A proline on one of the target's helices stands at the heart of this site, offering a small nonpolar ring among neighbouring leucine, valine and alanine side chains, with charged residues on either flank. The target is a DUF5615 domain-containing protein from Cyanophyceae, possibly a single domain of it, and the starting design is a helical minibinder of 91 residues.

Target: MRILLDECAPRPLKRELADYEIRTVTEMGWSGKKNGALLRLMNQEGFTVLLTTDQNLRYQQNLEQMDVAVIVLIAPSNRLADLVPLIPGVRDVLRTITSGQVVEVGAEQNVGEVER

Starting design: QKLEAKIKYYQNMVKFLNRLEKNPDYLAEYADDLKNDKRFRKKLKKSGYKKGSKKYKKFKAKLAKKYHLRYKKKAKRKLRKLQRQLRRLQQ

Co-folded model of the target and the binder:
């Protein structure tokens, strides 16, 4: 399992998942890549999970084709201190997440599958 | 159940903020995280110190610590409020 940390999230967040293979969009040289292009690059490089704070994600019809699942972090801000407390929930989701799923992890809500 | 999840969230936040204070490398990264904060940038610019100077670096570190302590205090207040709410529901 290779995890891609979206560029909207602070880079130090990956330290909290250092036991996983995790890379940032920036360190892959993929900054500014749009929707479909990012998914194709993830598929080509074997990334199966996108970790993002972008709640407006609209890729669901392509996720299964690209063997990609998405975890959306729901926090008051994208600051490191607001996101780190969600990491235990992210770990729980990583154990069961499968291609094509979009799962929200947030402070005030149950960890679970989001919209179809 | 929802209240318990929120309590856990703020417990984890306070734990992280305490860890951040004990680890200078993490605190430096928190200051970099704050550089996108408009109020933080405005206060740095308003200081009048030259970017890169010894005085600028010292002021930036002091300001970052001030923001960190305020953030932790707010998180602790929220945690205490949520814990009181849970106790009332468990009566």
């Amino acid at each position: 399992m290779r995890i891609l940390l979206d560029e909207c999230a602070p880079r130090p967040l990956k330290r909290e998942l250092a036991d996983y293979e995790i890379r940032t969009v920036t360190e892959m040289g993929w900054s500014g890549k749009k929707n479909g292009a990012l998914l194709r690059l993830m598929n080509q490089e074997g990334f199966t999970v996108l970790l993002t704070t972008d709640q407006n994600l609209r890729y669901q019809q392509n996720l299964e084709q690209m063997d990609v699942a998405v975890i959306v972090l729901i926090a008051p801000s994208n600051r490191l201190a607001d996101l780190v407390p969600l990491i235990p929930g992210v770990r729980d989701v990583l154990r069961t997440i499968t291609s094509g799923q979009v799962v929200e992890v947030g402070a005030e809500q149950n960890v679970g599958e989001v919209e179809r | 159940q929802k209240l318990e999840a929120k309590i856990k969230y703020y417990q984890n936040m306070v734990k992280f903020l305490n860890r951040l204070e004990k680890n200078p490398d993490y605190l430096a990264e928190y200051a970099d995280d704050l550089k996108n904060d408009k109020r933080f940038r405005k206060k740095l610019k308003k200081s009048g110190y030259k970017k890169g100077s010894k005085k600028y670096k010292k002021f930036k570190a002091k300001l970052a610590k001030k923001y960190h302590l305020r953030y932790k205090k707010k998180a602790k207040r929220k945690l205490r409020k949520l814990q009181r709410q849970l106790r009332r529901l468990q009566q």

All structures and outcomes here come from computational prediction of the interface, not from measurement.

The binder's first helix lies across target Pro85, while its second faces target Arg15, Arg79 and Leu80. Below, residues belong to the binder unless assigned to the target. Each step modifies the baseline, the best design so far, and its substitutions are kept only if predicted binding improves.

## Step 1: Positions 19, 26 and 37

As long as R19N, Y26D and D37Y are included, the binder is predicted to underperform the baseline. Asn19 and Tyr37 give up salt bridges to target Glu16 and Arg79, respectively. Tyr37 still touches that arginine, and Asp26 trades packing on target Arg15 for a salt bridge, but these apparently fail to compensate.

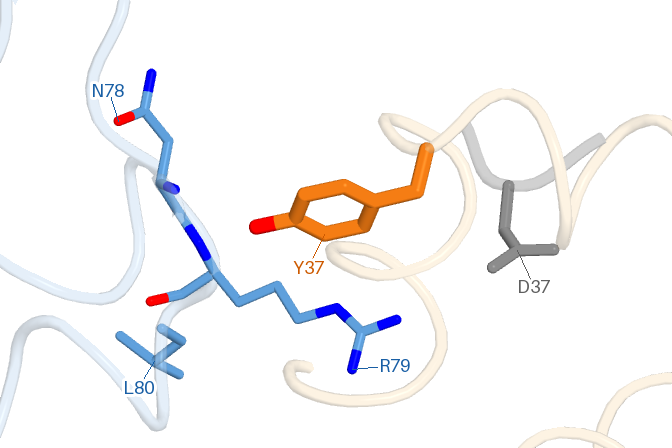
D37Y beside target Asn78, Arg79 and Leu80, with the old side chain gray, the new one orange and target residues blue. Here and below, any dashes link polar atoms that lie close in one sampled model; a bond that most other predictions lack is treated as absent in the text.

## Step 2: Positions 29, 48 and 65

Binding-wise, the E29K, G48K, K65R variant is predicted to be impaired. On the second helix, Glu29 pairs with target Arg15, whereas Lys29 brings a like charge close to it. Repulsion is the likely cause, since the other positions make no steady contact.

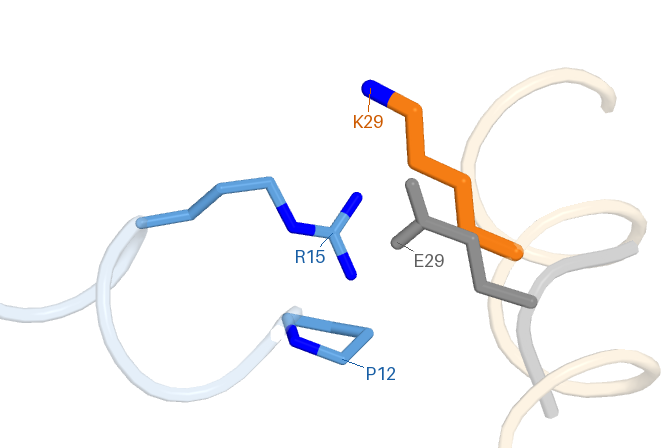
E29K with target Pro12 and Arg15.

## Step 3: Positions 9, 17 and 37

Given Y9F, L17A and D37N, the model expects greatly diminished binding. Phe9 still packs on target Pro85 and Leu86 but lacks the hydroxyl that bonds to the backbone of target Asp82. Neutral Asn37 loses the salt bridge to target Arg79, and Ala17 no longer grazes target Ala81. Either polar loss could be important.

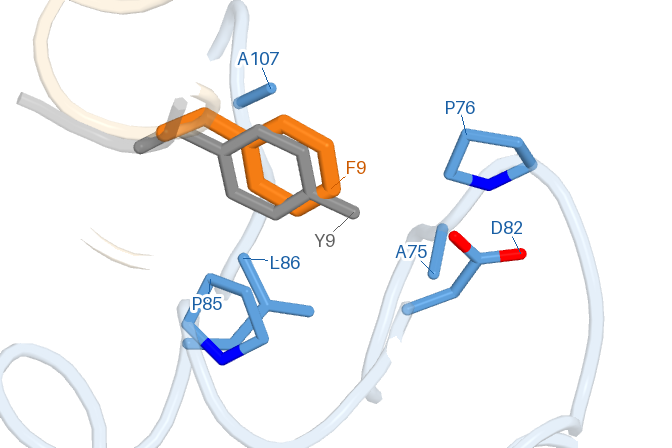
Y9F among target Pro76, Asp82, Pro85, Leu86 and Ala107.

## Step 4: Positions 12, 19 and 34

With N12R, R19I and L34F, the binder is expected to track the baseline closely. Arg12 hydrogen-bonds to the backbone of target Pro85 and reaches target Pro88, while Phe34 rests against target Arg79. These gains may offset the salt bridge to target Glu16 that Ile19 cannot form.

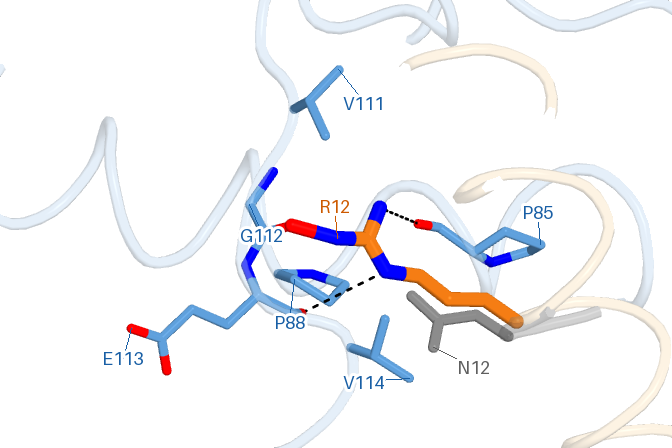
N12R near target Pro85 and Pro88.

## Step 5: Positions 6, 16, 29 and 34

Predicted binding of the K6R, F16Y, E29F, L34I variant is essentially unchanged. Tyr16 keeps target Ala81 and Val84 but leaves target Leu80, which Phe29 now covers instead of pairing with target Arg15. Arg6 and Ile34 behave like their predecessors. The Glu29 salt bridge thus seems dispensable when other contacts replace it.

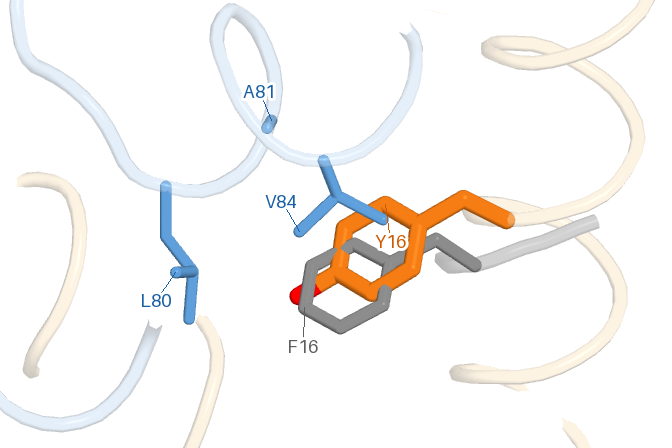
F16Y with target Leu80, Ala81 and Val84.

## Step 6: Positions 13, 18, 29 and 81

Given M13A, N18S, E29K and K81R, the model expects far weaker binding. It finds no reliable arrangement of the complex, so new contacts cannot be read. Shortening Met13, which lies on target Pro85, may compound the charge reversal beside target Arg15.

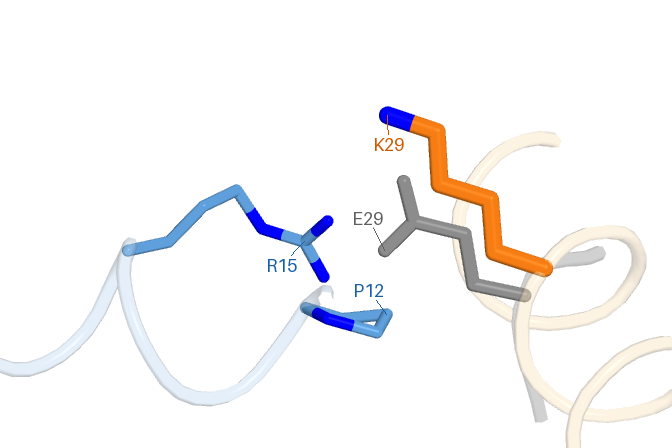
E29K near target Pro12 and Arg15.

## Step 7: Positions 13, 29 and 30

As long as M13K, E29N and Y30R are present, predicted binding falls below the baseline. Lys13 stays on target Pro85 and adds a salt bridge to target Asp82. However, Asn29 detaches from target Pro12 and Arg15, and Arg30 approaches target Arg79, where repulsion plausibly adds to the cost.

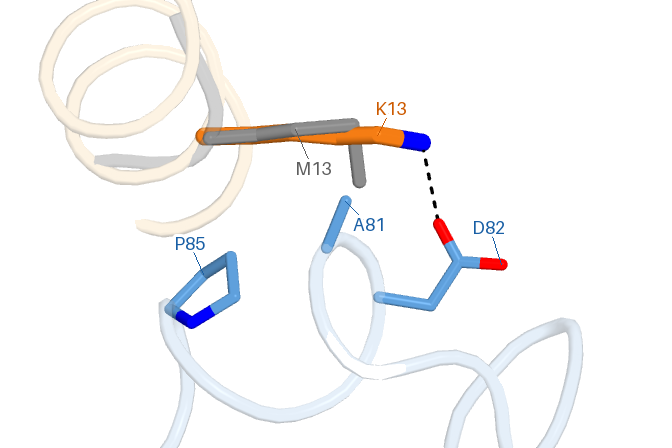
M13K with target Ala81, Asp82 and Pro85.

## Step 8: Positions 2, 6, 13 and 71

The K2L, K6F, M13V, Y71N variant is impaired in predicted binding. Leu2 still meets target Glu108, but Phe6 shifts to target Ala107. The shorter Val13 touches target Ala81 instead of Pro85, and Asn71, on the fourth helix, loses a hydrogen bond to target Asp82. No single loss can be blamed.

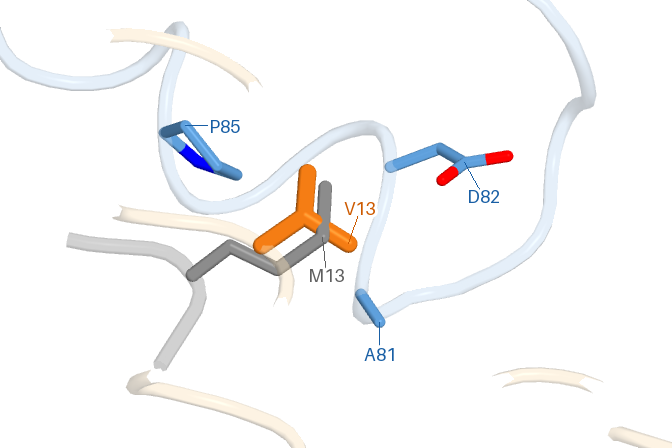
M13V with target Ala81, Asp82 and Pro85.

## Step 9: Positions 1, 23, 39 and 44

Given Q1S, N23D, R39E and L44V, the model expects improved binding, and this variant becomes the baseline. In the loop between the first two helices, Asp23 forms a salt bridge to target Arg15 that neutral Asn23 could not. Elsewhere, Lys6 pairs with target Glu108, and Tyr26 hydrogen-bonds to target Glu16. The other new residues make no steady contact, so Asp23 is the likeliest contributor, although it is not tested alone.

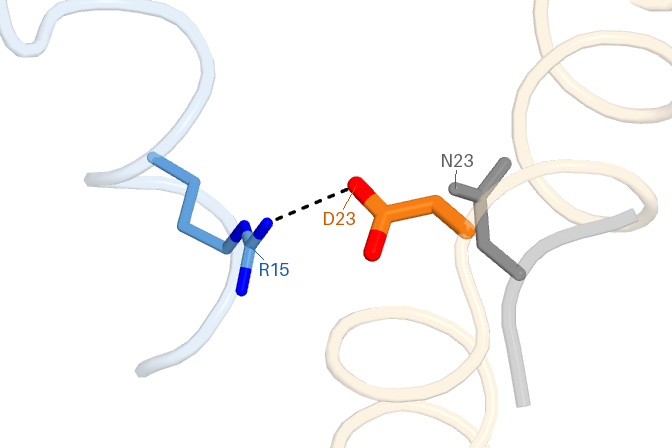
N23D beside target Arg15.

## Step 10: Positions 19, 57 and 85

With R19K, K57Q and Q85E, predicted binding stays close to the baseline. Lysine preserves the positive charge and the salt bridge to target Glu16, while both fourth-helix substitutions lack steady target contacts. None is retained.

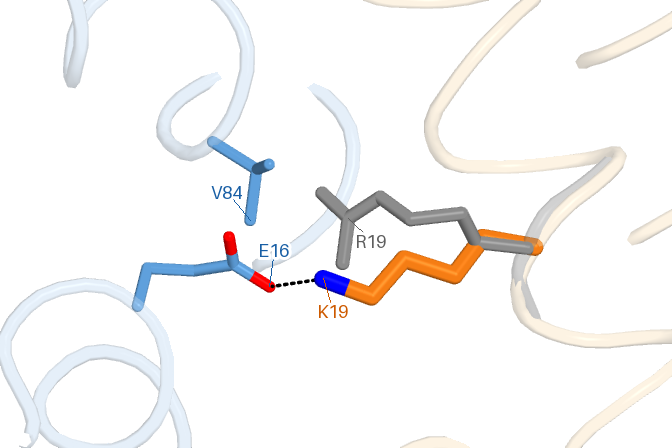
R19K with target Glu16 and Val84.

## Step 11: Positions 13, 29, 37 and 71

Binding-wise, the M13N, E29L, D37N, Y71F variant is predicted to be severely impaired. Leu29 and Asn37 remove salt bridges to target Arg15 and Arg79 together. A hydrogen bond from Asn13 to the backbone of target Ala81, and Phe71 moving onto target Arg79, seem poor substitutes.

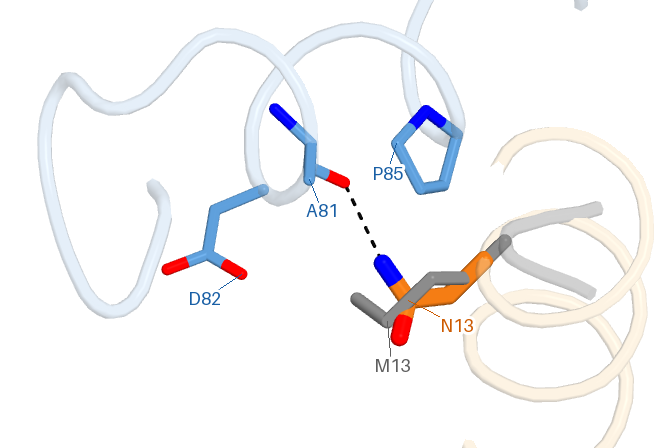
M13N with target Ala81, Asp82 and Pro85.

## Step 12: Positions 2, 5, 6 and 30

Given K2W, A5E, K6S and Y30L, the model expects sharply diminished binding. Trp2 leans on target Glu108, but short, neutral Ser6 forfeits the salt bridge there, and Glu5 makes no steady contact. Leu30 and the unchanged Phe16 both leave target Leu80, suggesting that the damage spreads across the interface.

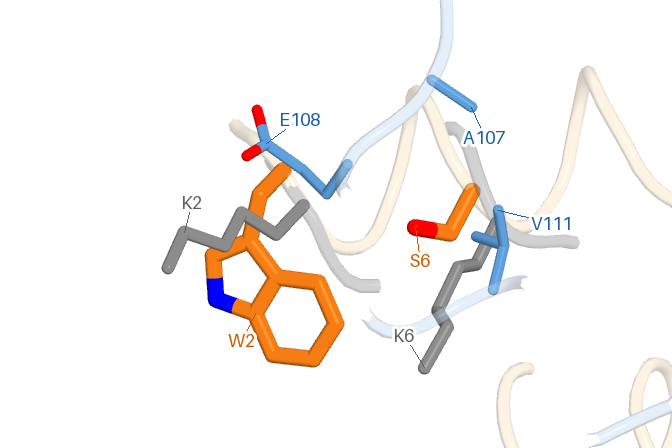
K2W and K6S near target Ala107, Glu108 and Val111.

## Step 13: Positions 19, 26 and 70

As long as R19N, Y26D and R70W are included, the binder is expected to trail the baseline. Target Glu16 loses both its salt bridge from Arg19 and its hydrogen bond from Tyr26. Asp26 pairs with target Arg15, but Asp23 stops doing so, which suggests that the acids compete. Trp70 has no steady target contact.

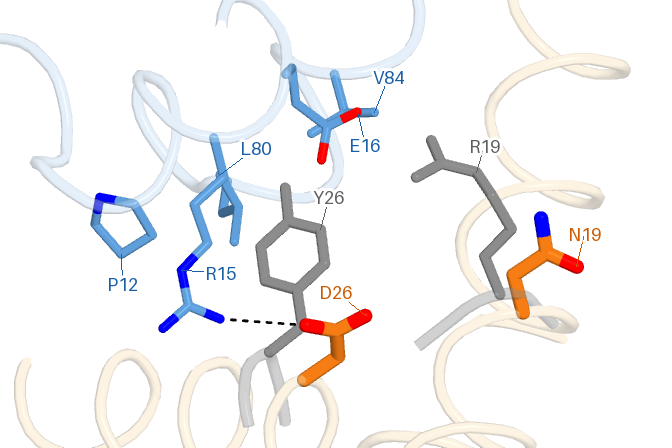
Y26D and R19N with target Pro12, Arg15, Glu16 and Leu80.

## Step 14: Positions 17, 36 and 74

The L17Y, N36K, K74A variant is improved in predicted binding and becomes the baseline. The larger Tyr17 rests on target Ala81, which leucine only brushed. Lys36, on the second helix, reaches the backbone of target Asn78, and Asp33 settles against target Arg79 and Leu80. Ala74 makes no steady contact, so the gain plausibly reflects a closer fit along this stretch.

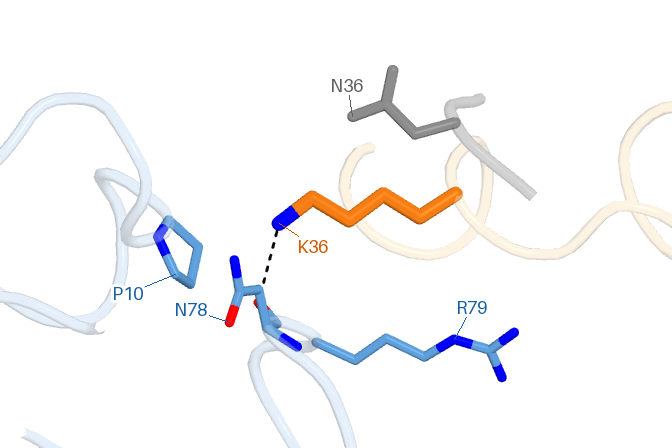
N36K near target Pro10, Asn78 and Arg79, with the old binder overlaid on the new pose.

## Step 15: Positions 1, 19 and 33

Given S1I, R19M and D33F, the model expects much weaker binding. Asp33 hydrogen-bonds to the backbone of target Leu80, whereas bulky Phe33 cannot and contacts target Pro10 instead. Met19 loses the salt bridge to target Glu16, and Ile1 makes no steady contact. Since step 4 tolerates an uncharged residue at 19, position 33 is the stronger suspect.

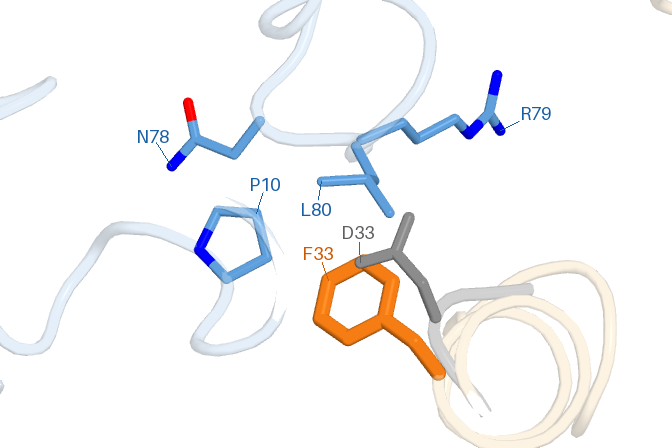
D33F among target Pro10, Asn78, Arg79 and Leu80.

## Step 16: Positions 19, 35 and 61

With R19K, K35L and A61V, the binder is predicted to outbind the baseline, and all three are carried forward. Lys19 keeps the salt bridge to target Glu16, while Leu35 and Val61 form no steady contacts. Asn12 reaches target Pro88, but Lys36 loses its hydrogen bond. These contacts do not clearly explain the gain, especially as R19K brings no evident benefit in step 10.

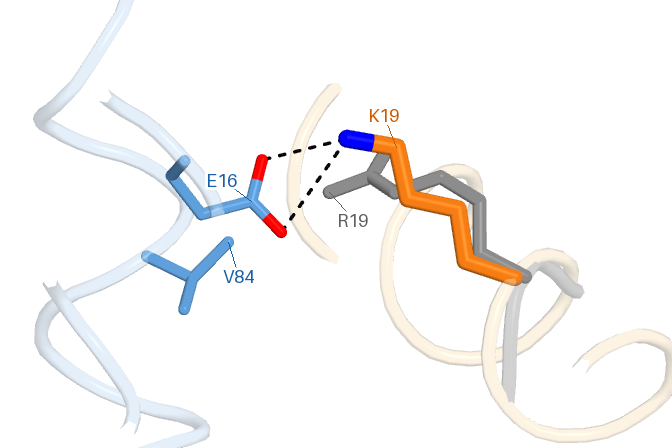
R19K with target Glu16 and Val84.

## Step 17: Positions 16, 23, 26 and 33

Predicted binding of the F16L, D23E, Y26R, D33S variant is badly impaired. The binder shifts, with Leu16 losing target Leu80 and Ser33 scarcely reaching it. Glu23 keeps its charge yet misses target Arg15. Arg26 sits close to that arginine and takes over target Glu16 from Lys19, so repulsion and lost packing probably combine.

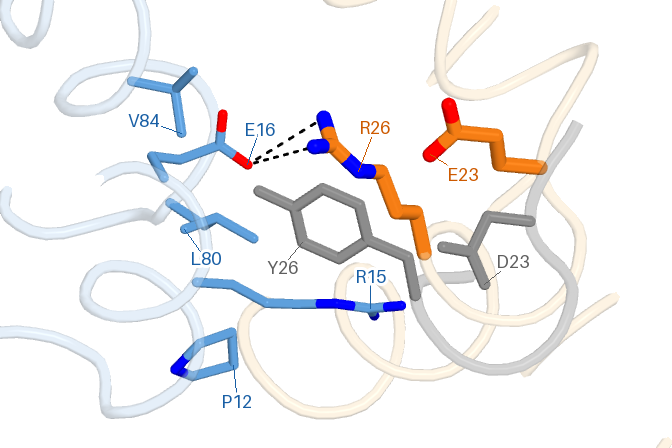
Y26R and D23E with target Pro12, Arg15, Glu16 and Leu80.

## Step 18: Positions 5, 9 and 29

Given A5T, Y9L and E29Q, the model expects greatly diminished binding. No dependable pose emerges. In the baseline, Ala5 fits against target Glu108 and Gln109, Tyr9 spans target Asp82, Pro85 and Leu86, and Glu29 pairs with target Arg15, so several anchors may fail together.

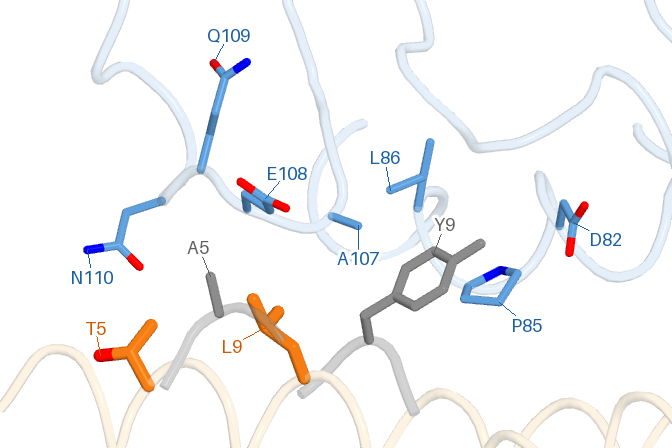
Y9L and A5T overlaid on the earlier pose, near target Asp82, Pro85, Leu86 and Glu108.

## Step 19: Positions 5, 9 and 26

As long as A5G, Y9T and Y26E are included, predicted binding falls far short of the baseline. Again the placement is too uncertain to interpret. Glycine can destabilize a helix, and the rings covering target Pro85 and Arg15 are both gone. Every variant that replaces Tyr9 fares much worse, though each carries other substitutions.

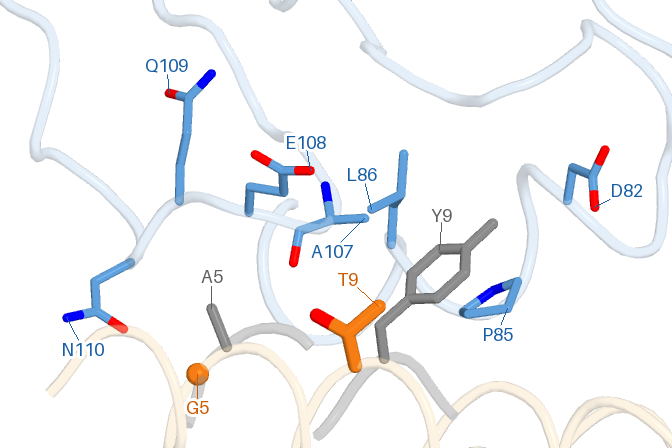
Y9T and A5G overlaid on the earlier pose, near target Asp82, Pro85, Leu86 and Glu108.

## What the target favors

The best design comes from step 16 and includes the substitutions of steps 9 and 14. Its interface is confidently modelled, and its predicted binding far exceeds that of the start.

Final design: SKLEAKIKYYQNMVKFYNKLEKDPDYLAEYADDLLKDKEFRKKVKKSGYKKGSKKYKKFKVKLAKKYHLRYKKAAKRKLRKLQRQLRRLQQ

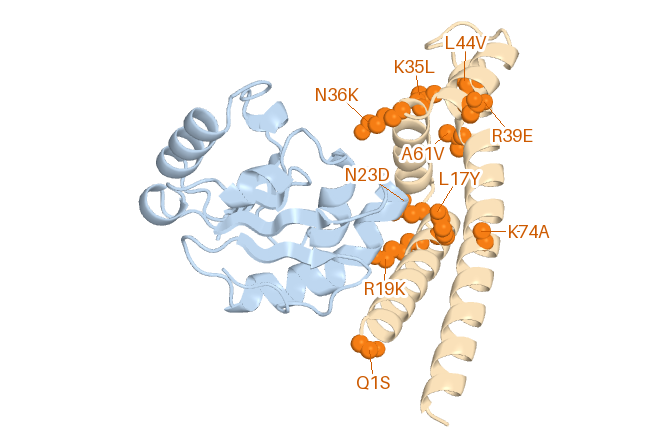
The final complex, with the target pale blue, the binder pale orange and side chains that differ from the start as orange spheres.

The predictions favor a largely nonpolar face on the first helix. Tyr9 supplies a ring for target Pro85 and Leu86 and a hydroxyl for the backbone of target Asp82. Met13 and Asn12 also cover that proline, while aromatic residues at 16 and 17 lie over target Ala81.

Around this core, the predictions favor complementary charges: Asp23 and Glu29 for target Arg15, Asp37 for target Arg79, and basic residues at 6 and 19 for target Glu108 and Glu16. Tyr26 spans target Arg15 and Glu16, and the compact, polar Asp33 suits the backbone of target Leu80.

The salt bridges from positions 19 and 29 can each be traded for other contacts. The changes to avoid, judging from these combined substitutions, are positive charge at 26, 29 or 30 near the target's arginines, replacement of Tyr9, Tyr26 or Asp33, shortening of Met13, and the loss of several salt bridges at once.